Biochemist: An arginine on one of the target's helices sits between aromatic rings from both antibody chains, with an aspartate against its charge. The target is a TfoX C-terminal domain-containing protein from Planctomycetota: MLTWACVGESSMSSKIRMLRNIGPLSSRWLRDAGLIFVDQLRSLGPVAVYQLLQSKGYPVSRNLLWALAAGLQDRDWRELTLDEKSQLEKQLLE

The binder is an antibody Fv, starting as: VH: EVQLVESGGGVVQPGGSLRLSCVASGFTVRNYIMNWVRQAPGKGLEWVAFVTPEFGFKYYAESVRGRFTISRDDSKNTVFLQMDSLRPEDTAIYYCAKNGDPDPRLGLAFVFEHWGQGTLVTVSS VL: QSALTQPASVSGSPGQSITISCTGTTSDVVDYDYVSWYQQHPGKAPKAIIFDVSKRPSGISNRFSGSKFGNTASLTISGLQAEDEADYYCAADASNTPMLFGGGTKVTVL

This is the structural model for those sequences.
Amino acid sequence: MLTWACVGESSMSSKIRMLRNIGPLSSRWLRDAGLIFVDQLRSLGPVAVYQLLQSKGYPVSRNLLWALAAGLQDRDWRELTLDEKSQLEKQLLE
Amino acid sequence: EVQLVESGGGVVQPGGSLRLSCVASGFTVRNYIMNWVRQAPGKGLEWVAFVTPEFGFKYYAESVRGRFTISRDDSKNTVFLQMDSLRPEDTAIYYCAKNGDPDPRLGLAFVFEHWGQGTLVTVSS
Amino acid sequence: QSALTQPASVSGSPGQSITISCTGTTSDVVDYDYVSWYQQHPGKAPKAIIFDVSKRPSGISNRFSGSKFGNTASLTISGLQAEDEADYYCAADASNTPMLFGGGTKVTVL
Repeated sequence: MLTWACVGESSMSSKIRMLRNIGPLSSRWLRDAGLIFVDQLRSLGPVAVYQLLQSKGYPVSRNLLWALAAGLQDRDWRELTLDEKSQLEKQLLE
Repeated sequence: EVQLVESGGGVVQPGGSLRLSCVASGFTVRNYIMNWVRQAPGKGLEWVAFVTPEFGFKYYAESVRGRFTISRDDSKNTVFLQMDSLRPEDTAIYYCAKNGDPDPRLGLAFVFEHWGQGTLVTVSS
Repeated sequence: QSALTQPASVSGSPGQSITISCTGTTSDVVDYDYVSWYQQHPGKAPKAIIFDVSKRPSGISNRFSGSKFGNTASLTISGLQAEDEADYYCAADASNTPMLFGGGTKVTVL
């Protein structure tokens, strides 16, 4: 636990609110859930973050999942392939 | 009722170490952002560190990075601040603070909603 | 720039309105949509009085109001009372830190 946290702490990543595909509303939901920095999203992965917001009662849709996954890769969410979306959907079922 | 009780403050020489504790009651620390905020005598407030809900990501003010470690023990409903390599400028009252409810309808998630009464740390040569 | 600038002191007579400013740098450094204000009486822990620029927590008098314009947030205390004599701190979300406090303002009731 401490070794991972120490590695991540020395290089403060950019804020999620600046991430491609993330608008003001999604940014507010993520921030309120304690997700402020992109390295948190990268560490947890987009599926876990989506499920966290869903479990806390935020009215999320699959578009948010696509937005998070694509944003981590600096891509427009509409560029995700059917295969990429299918892989994300499989992780939701696990 | 929400309560936060800090302890572990004291007098220590420069280069020394202290471990602060914040025992919480009336809520589950794992579900909230938990912070340490300090106030040097006669000075303003300075955010020191927080730990995020559930997965426990930790973030620090630049002034303490590499010297201080925040941690959380969910089984004891307690937050800690390990302070190493202490300097005279670390002299302050250290407050434990709980952020507000993450319920999206309330909007209080990034408000320091509840504070303890603080514990004094004095670093003097 | 990491600090929010507040006046060191503001004074007023009972019944007056006073305003405390909180000025930071540009909005790409400080997120002015998430300004909060804290009241601290001598020897006590701070207490939240305003969040999200202008909203009041439960139990806070409507004599306290908040606003923003450009890179400045403001706290207004109307109907000033003796118990309002305290230190007041703004806090805001900033680009490289989750919470940035202003330097504090001592309010004196004359």

Structural biologist: That arginine is Arg31. All structures and outcomes here are computed, not measured. Numbering runs sequentially along each chain; H: and L: mark the heavy and light chains, and target residues have no prefix. Each candidate is built on the reference, the best design so far.

Biochemist: H:Phe55, against Leu44, goes to Tyr, and H:Leu108, without steady contact, to Thr. A help, a hindrance, or neither?

Structural biologist: A predicted help, making this the reference. Tyrosine keeps an aromatic ring against Leu44, and threonine gains no contact, so the contacts don't explain it.

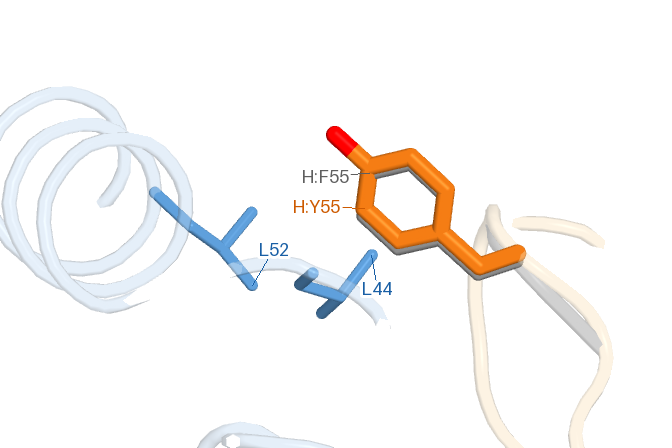
H:Phe55 to Tyr near Leu44 and Leu52, with the old side chain gray, the new orange and target residues blue. Dashes in these pictures mark polar contacts in a single prediction; the description keeps to bonds found in a majority of the models.

Biochemist: Suppose we change H:Ala109, against Asp32, to Val, and H:Phe110, against Arg31 and Ile36, to Glu. An upgrade?

Structural biologist: No, a predicted downgrade. Glutamate forms a salt bridge with Arg31 but loses Ile36, while valine only grazes Arg31 and Asp32. Charge pairing may not repay the lost hydrophobic contact.

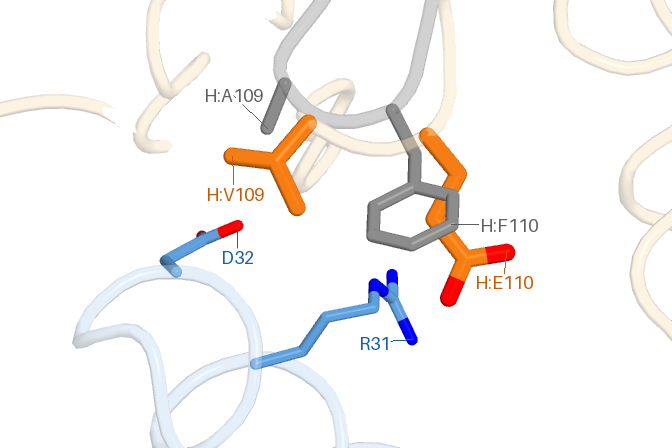
H:Phe110 to Glu and H:Ala109 to Val near Arg31 and Asp32, with the old binder overlaid on the new pose.

Biochemist: H:Tyr59 contacts Met12, Phe37 and Gln40 and hydrogen-bonds to Asp39; L:Asp52 pairs with Arg28; L:Asn96 brushes Met12. Does changing them to Ser, Asn and Glu, respectively, impair binding?

Structural biologist: Yes, severely in the prediction, which finds no convincing pose. Removing both a large ring and a salt bridge could explain that.

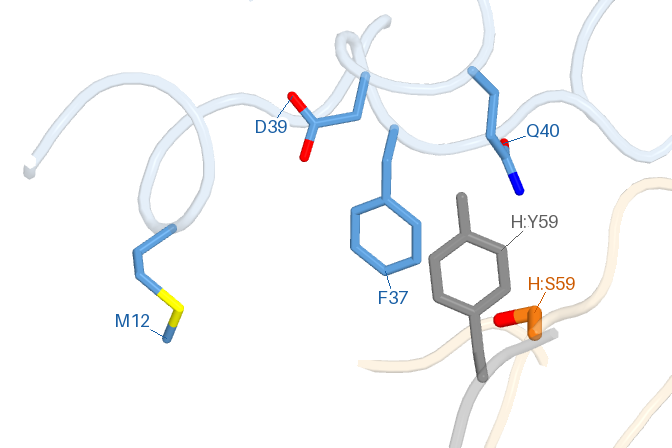
H:Tyr59 to Ser near Met12, Phe37, Asp39 and Gln40.

Biochemist: H:Glu54 grazes Leu52 and Lys56, and H:Gly107 grazes Arg28. What follows from H:Glu54 to Asp with H:Gly107 to Pro?

Structural biologist: Predicted binding strengthens, and both are kept. Aspartate forms a salt bridge with Lys56, and proline rests against Arg28, perhaps also stiffening CDR-H3. Either could contribute, although L:Asp93 loses its bridge to Arg31.

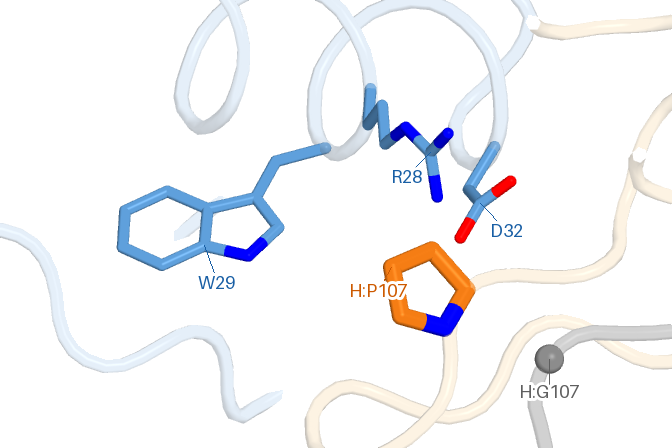
H:Gly107 to Pro near Arg28, Trp29 and Asp32.

Biochemist: Your verdict on H:Ile33 to Arg and H:Pro53 to Gly, both against Gly34, plus H:Tyr59 to Phe, at the Asp39 hydrogen bond?

Structural biologist: A large predicted hindrance, with no reliable placement. Phenylalanine lacks the bonding hydroxyl, but a bulky arginine or a loosened CDR-H2 could equally be responsible.

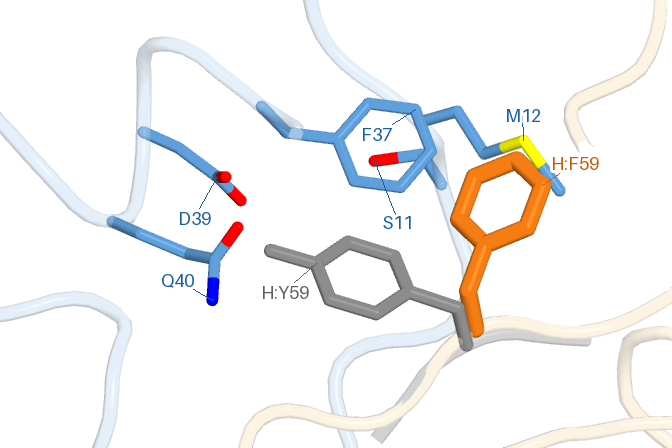
H:Tyr59 to Phe, overlaid on the earlier pose, near Met12, Phe37, Asp39 and Gln40.

Biochemist: H:Asp54 pairs with Lys56, L:Ala94 makes a backbone hydrogen bond with Lys15, and L:Ser95 brushes Lys15 and Arg17. Would Gly, Glu and Thr, respectively, be an upgrade?

Structural biologist: No, a steep predicted downgrade, leaving the pose uncertain. Glycine cannot pair with Lys56, which is one plausible cause.

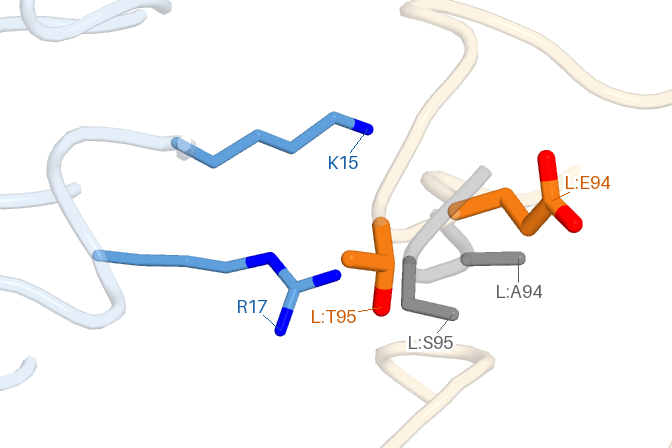
L:Ala94 to Glu and L:Ser95 to Thr near Lys15 and Arg17.

Biochemist: Take H:Thr52, against Gly34, to Ser; H:Phe110, against Arg31 and Ile36, to Glu; and L:Asp52, paired with Arg28, to Gly. Is binding impaired?

Structural biologist: Yes, predicted binding suffers. Serine and glutamate make only glancing contacts, glycine has no steady partner, and L:Tyr34 leaves Arg28. The hold on both arginines seems to loosen.

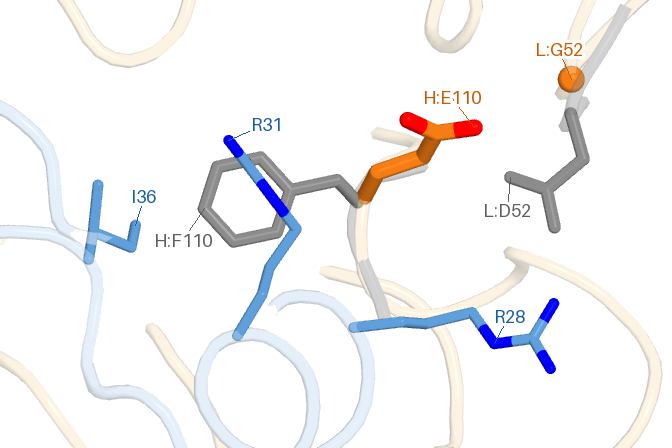
H:Phe110 to Glu and L:Asp52 to Gly near Arg28, Arg31 and Ile36.

Biochemist: What about H:Phe110 to Trp, at that same Arg31 and Ile36 patch, with L:Val30, which lacks steady contact, to Leu?

Structural biologist: Predicted binding becomes stronger, so this is the reference. Tryptophan keeps both partners, and its broader ring plausibly suits an arginine beside a hydrophobic residue. Leucine makes no steady contact, but L:Tyr32 now reaches Arg17, so credit is uncertain.

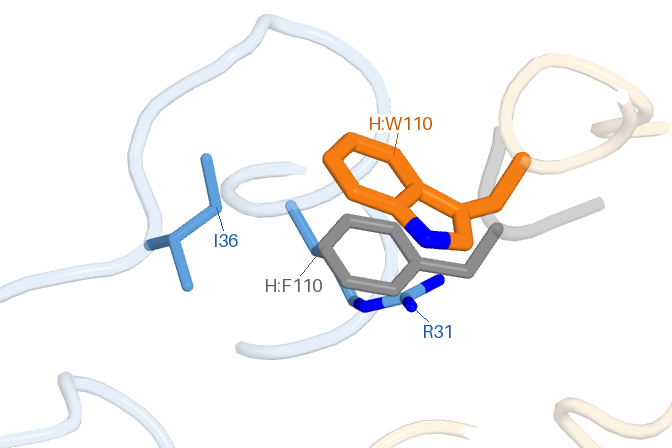
H:Phe110 to Trp near Arg31 and Ile36.

Biochemist: H:Leu106, without steady contact, goes to Glu; H:Ala109, against Asp32, to Gly; and L:Ser95, brushing Met12 and Lys15, to Thr. Help or hindrance?

Structural biologist: A predicted help, and all three stay. H:Gly109 and H:Thr108 now make backbone hydrogen bonds with Asp32, while glutamate and the light-chain threonine add no firm contact. Dropping the methyl may let the loop settle closer.

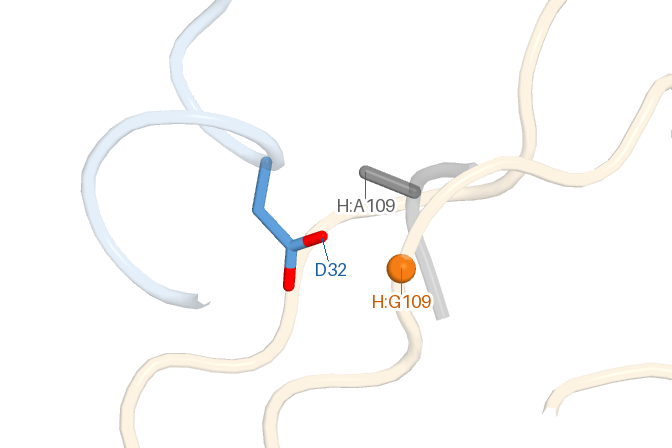
H:Ala109 to Gly near Asp32, with the old binder overlaid on the new pose.

Biochemist: Suppose H:Gly100 goes to Pro and H:Val111 to Leu, neither having steady contact, and L:Ala94, backbone-bonded to Lys15, to Gly. An upgrade?

Structural biologist: No, a predicted downgrade. The Lys15 bond survives. H:Asp103 gains a backbone bond with Asp32 as H:Gly109 loses its own, and H:Thr52 leaves Gly34. These trades give no clear explanation.

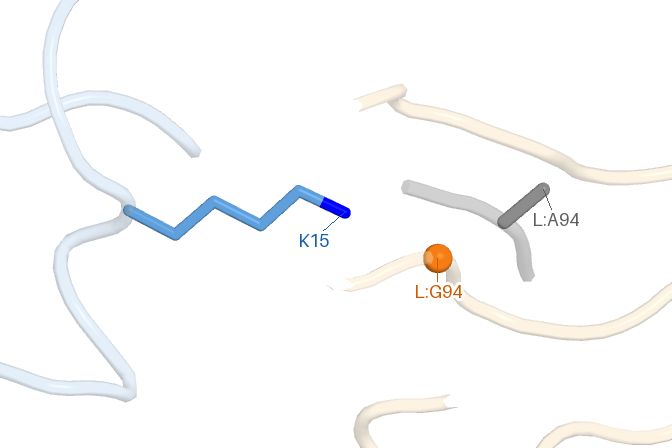
L:Ala94 to Gly near Lys15.

Biochemist: H:Arg30 to Ser, H:Tyr32 to Ser and H:Gly100 to Pro all replace residues without steady target contact. Do they impair binding?

Structural biologist: No, predicted binding improves, giving a new reference. They still make no steady contact, but the pose shifts: H:Phe50 reaches Phe37, H:Phe57 reaches Leu35 and H:Pro102 reaches Ala33, though H:Pro53 leaves Gly34. The effect looks indirect. H:Pro100 also appears in the previous candidate, so its context may matter.

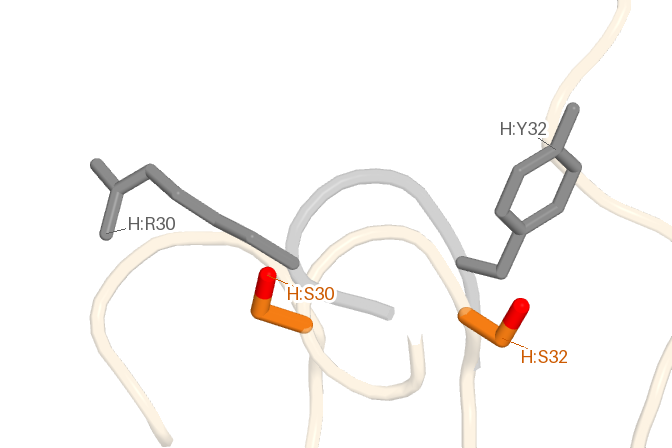
H:Arg30 to Ser and H:Tyr32 to Ser, with no target residue close enough to draw.

Biochemist: H:Tyr55 contacts Leu44 and Leu52; H:Pro107 lies against Arg28, Trp29 and Asp32; L:Asp31 pairs with Arg17. What consequence do Phe, Gly and Asn, respectively, have?

Structural biologist: Predicted binding becomes much weaker. Phenylalanine keeps both leucines, but glycine only skims the helix and asparagine lets go of Arg17. Those two losses are the likelier causes.

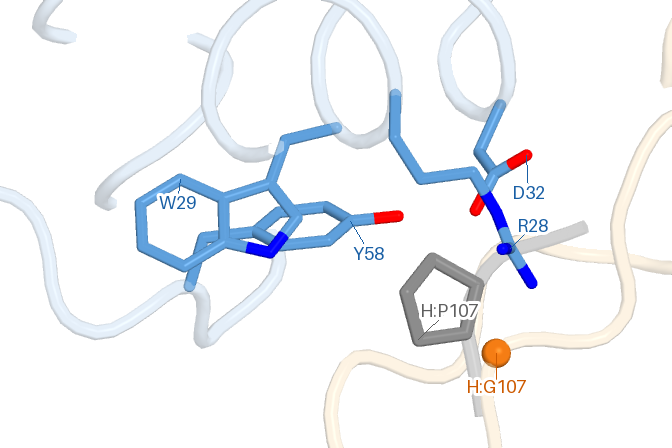
H:Pro107 to Gly near Arg28, Trp29, Asp32 and Tyr58.

Biochemist: Your verdict on H:Asp103 to Phe and L:Thr97 to Glu, backbone-bonded to Asp32 and Lys15 respectively, with L:Tyr34, against Arg28 and Arg31, to Gln?

Structural biologist: A predicted hindrance. Both backbone bonds persist, but glutamine contacts only Arg31, and CDR-H2 loses Leu52 and Leu35. L:Asp33 gains a bridge to Arg28, apparently too little compensation.

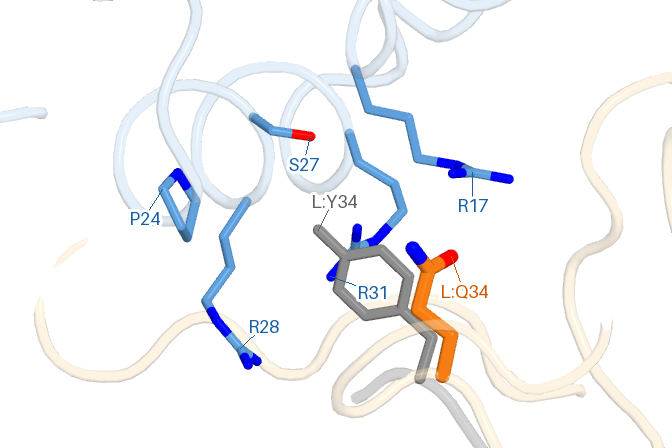
L:Tyr34 to Gln near Arg17, Arg28 and Arg31.

Biochemist: Suppose H:Asp54, paired with Lys56, becomes Arg; H:Tyr59, bonded to Asp39, becomes Trp; and L:Asp93, paired with Lys15 and Arg31, becomes Ser. An upgrade?

Structural biologist: No, a major predicted downgrade, without a trustworthy pose. Two acids facing basic residues disappear, arginine may repel Lys56, and tryptophan may not fit the tyrosine's site.

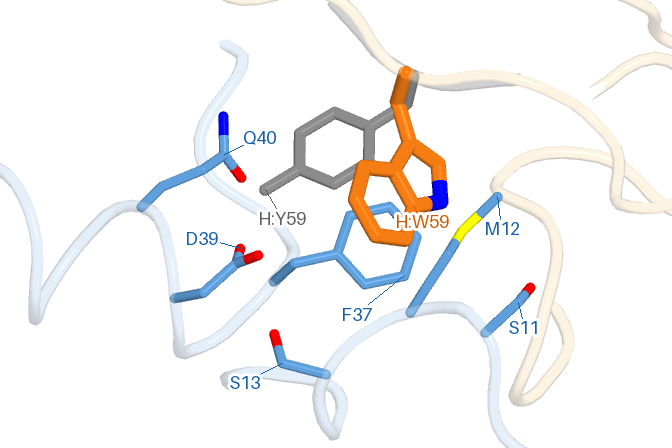
H:Tyr59 to Trp, overlaid on the earlier pose, near Met12, Phe37, Asp39 and Gln40.

Biochemist: H:Pro104, against Gly57 and Tyr58, goes to Leu; H:Thr108, backbone-bonded to Asp32, to Arg; and L:Leu30, grazing Lys15 and Arg17, back to Val. Is binding impaired?

Structural biologist: Yes, heavily in the prediction. Both heavy-chain replacements keep their contacts, and H:Gly109 regains its Asp32 bond. But H:Asp103 and H:Pro107 lose Asp32, and H:Pro102 loses Ala33, suggesting a disturbed loop shape.

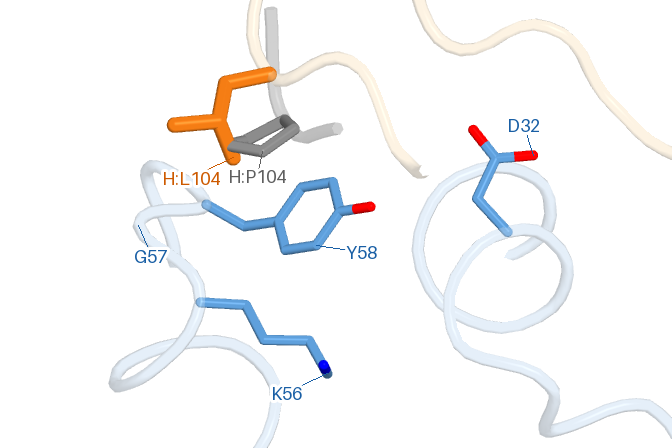
H:Pro104 to Leu near Asp32, Lys56, Gly57 and Tyr58.

Biochemist: What follows from H:Tyr59 to Leu, amid Met12, Phe37, Asp39 and Gln40, with L:Asn96, brushing Met12 and Phe37, to Asp?

Structural biologist: Predicted binding weakens. Leucine keeps Phe37 and Gln40 but loses Met12 and Asp39, while aspartate only grazes Phe37. Hydrophobicity alone probably cannot replace tyrosine's reach and hydroxyl.

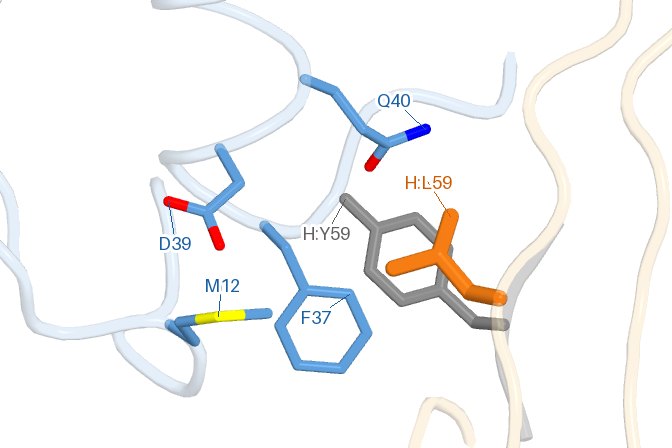
H:Tyr59 to Leu near Met12, Phe37, Asp39 and Gln40.

Biochemist: L:Thr97 and L:Pro98 make backbone hydrogen bonds with Lys15 and Arg31, respectively. Your verdict on L:Thr97 to Pro with L:Pro98 to Trp?

Structural biologist: Neither help nor hindrance in the prediction, so the reference stands. Tryptophan spreads across Met12, Lys15, Arg31, Ile36 and Phe37, but both backbone bonds go, along with some CDR-H2 contacts. Gains and losses may cancel.

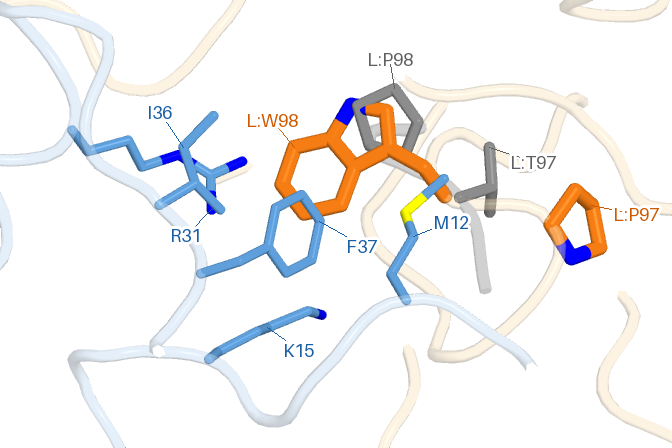
L:Pro98 to Trp and L:Thr97 to Pro near Met12, Lys15, Arg31, Ile36 and Phe37, with the old binder overlaid on the new pose.

Biochemist: Which design comes out best?

Structural biologist: The reference completed by H:Ser30, H:Ser32 and H:Pro100. It is predicted to bind far better than the start, with a confidently modelled interface: VH: EVQLVESGGGVVQPGGSLRLSCVASGFTVSNSIMNWVRQAPGKGLEWVAFVTPDYGFKYYAESVRGRFTISRDDSKNTVFLQMDSLRPEDTAIYYCAKNPDPDPREPTGWVFEHWGQGTLVTVSS VL: QSALTQPASVSGSPGQSITISCTGTTSDVLDYDYVSWYQQHPGKAPKAIIFDVSKRPSGISNRFSGSKFGNTASLTISGLQAEDEADYYCAADATNTPMLFGGGTKVTVL

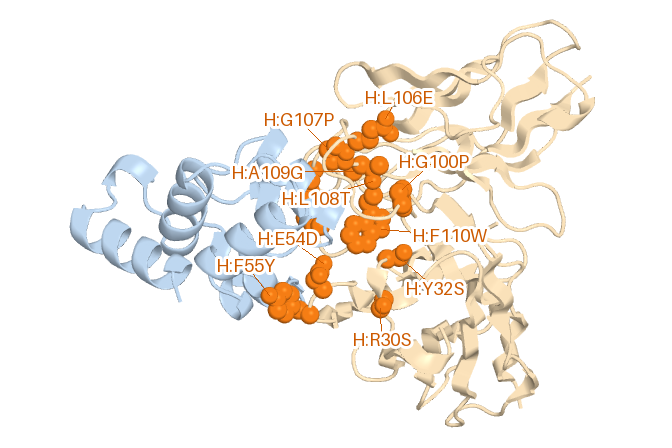
The final complex, with the target pale blue, the binder pale orange and side chains differing from the start as orange spheres.

Biochemist: So what does this target want?

Structural biologist: The predictions favor acids facing its basic residues: L:Asp31 at Arg17, L:Asp52 at Arg28, L:Asp93 at Lys15 and Arg31, and H:Asp54 at Lys56. They favor aromatics alongside: H:Trp110 over Arg31 and Ile36, L:Tyr34 against Arg28 and Arg31, and H:Phe50, H:Tyr55 and H:Phe57 over the hydrophobic surface of Ile36, Phe37, Leu44 and Leu52. H:Tyr59 supplies both a ring and a hydroxyl for Asp39. CDR-H3 seems to need a close backbone fit around Asp32, with H:Pro104, H:Pro107 and small residues at H:108 and H:109.

They argue against removing those acids, replacing H:Tyr59, trading the ring at H:110 for a charge, or giving up those prolines. Since every candidate combines mutations, each single-position preference remains an inference.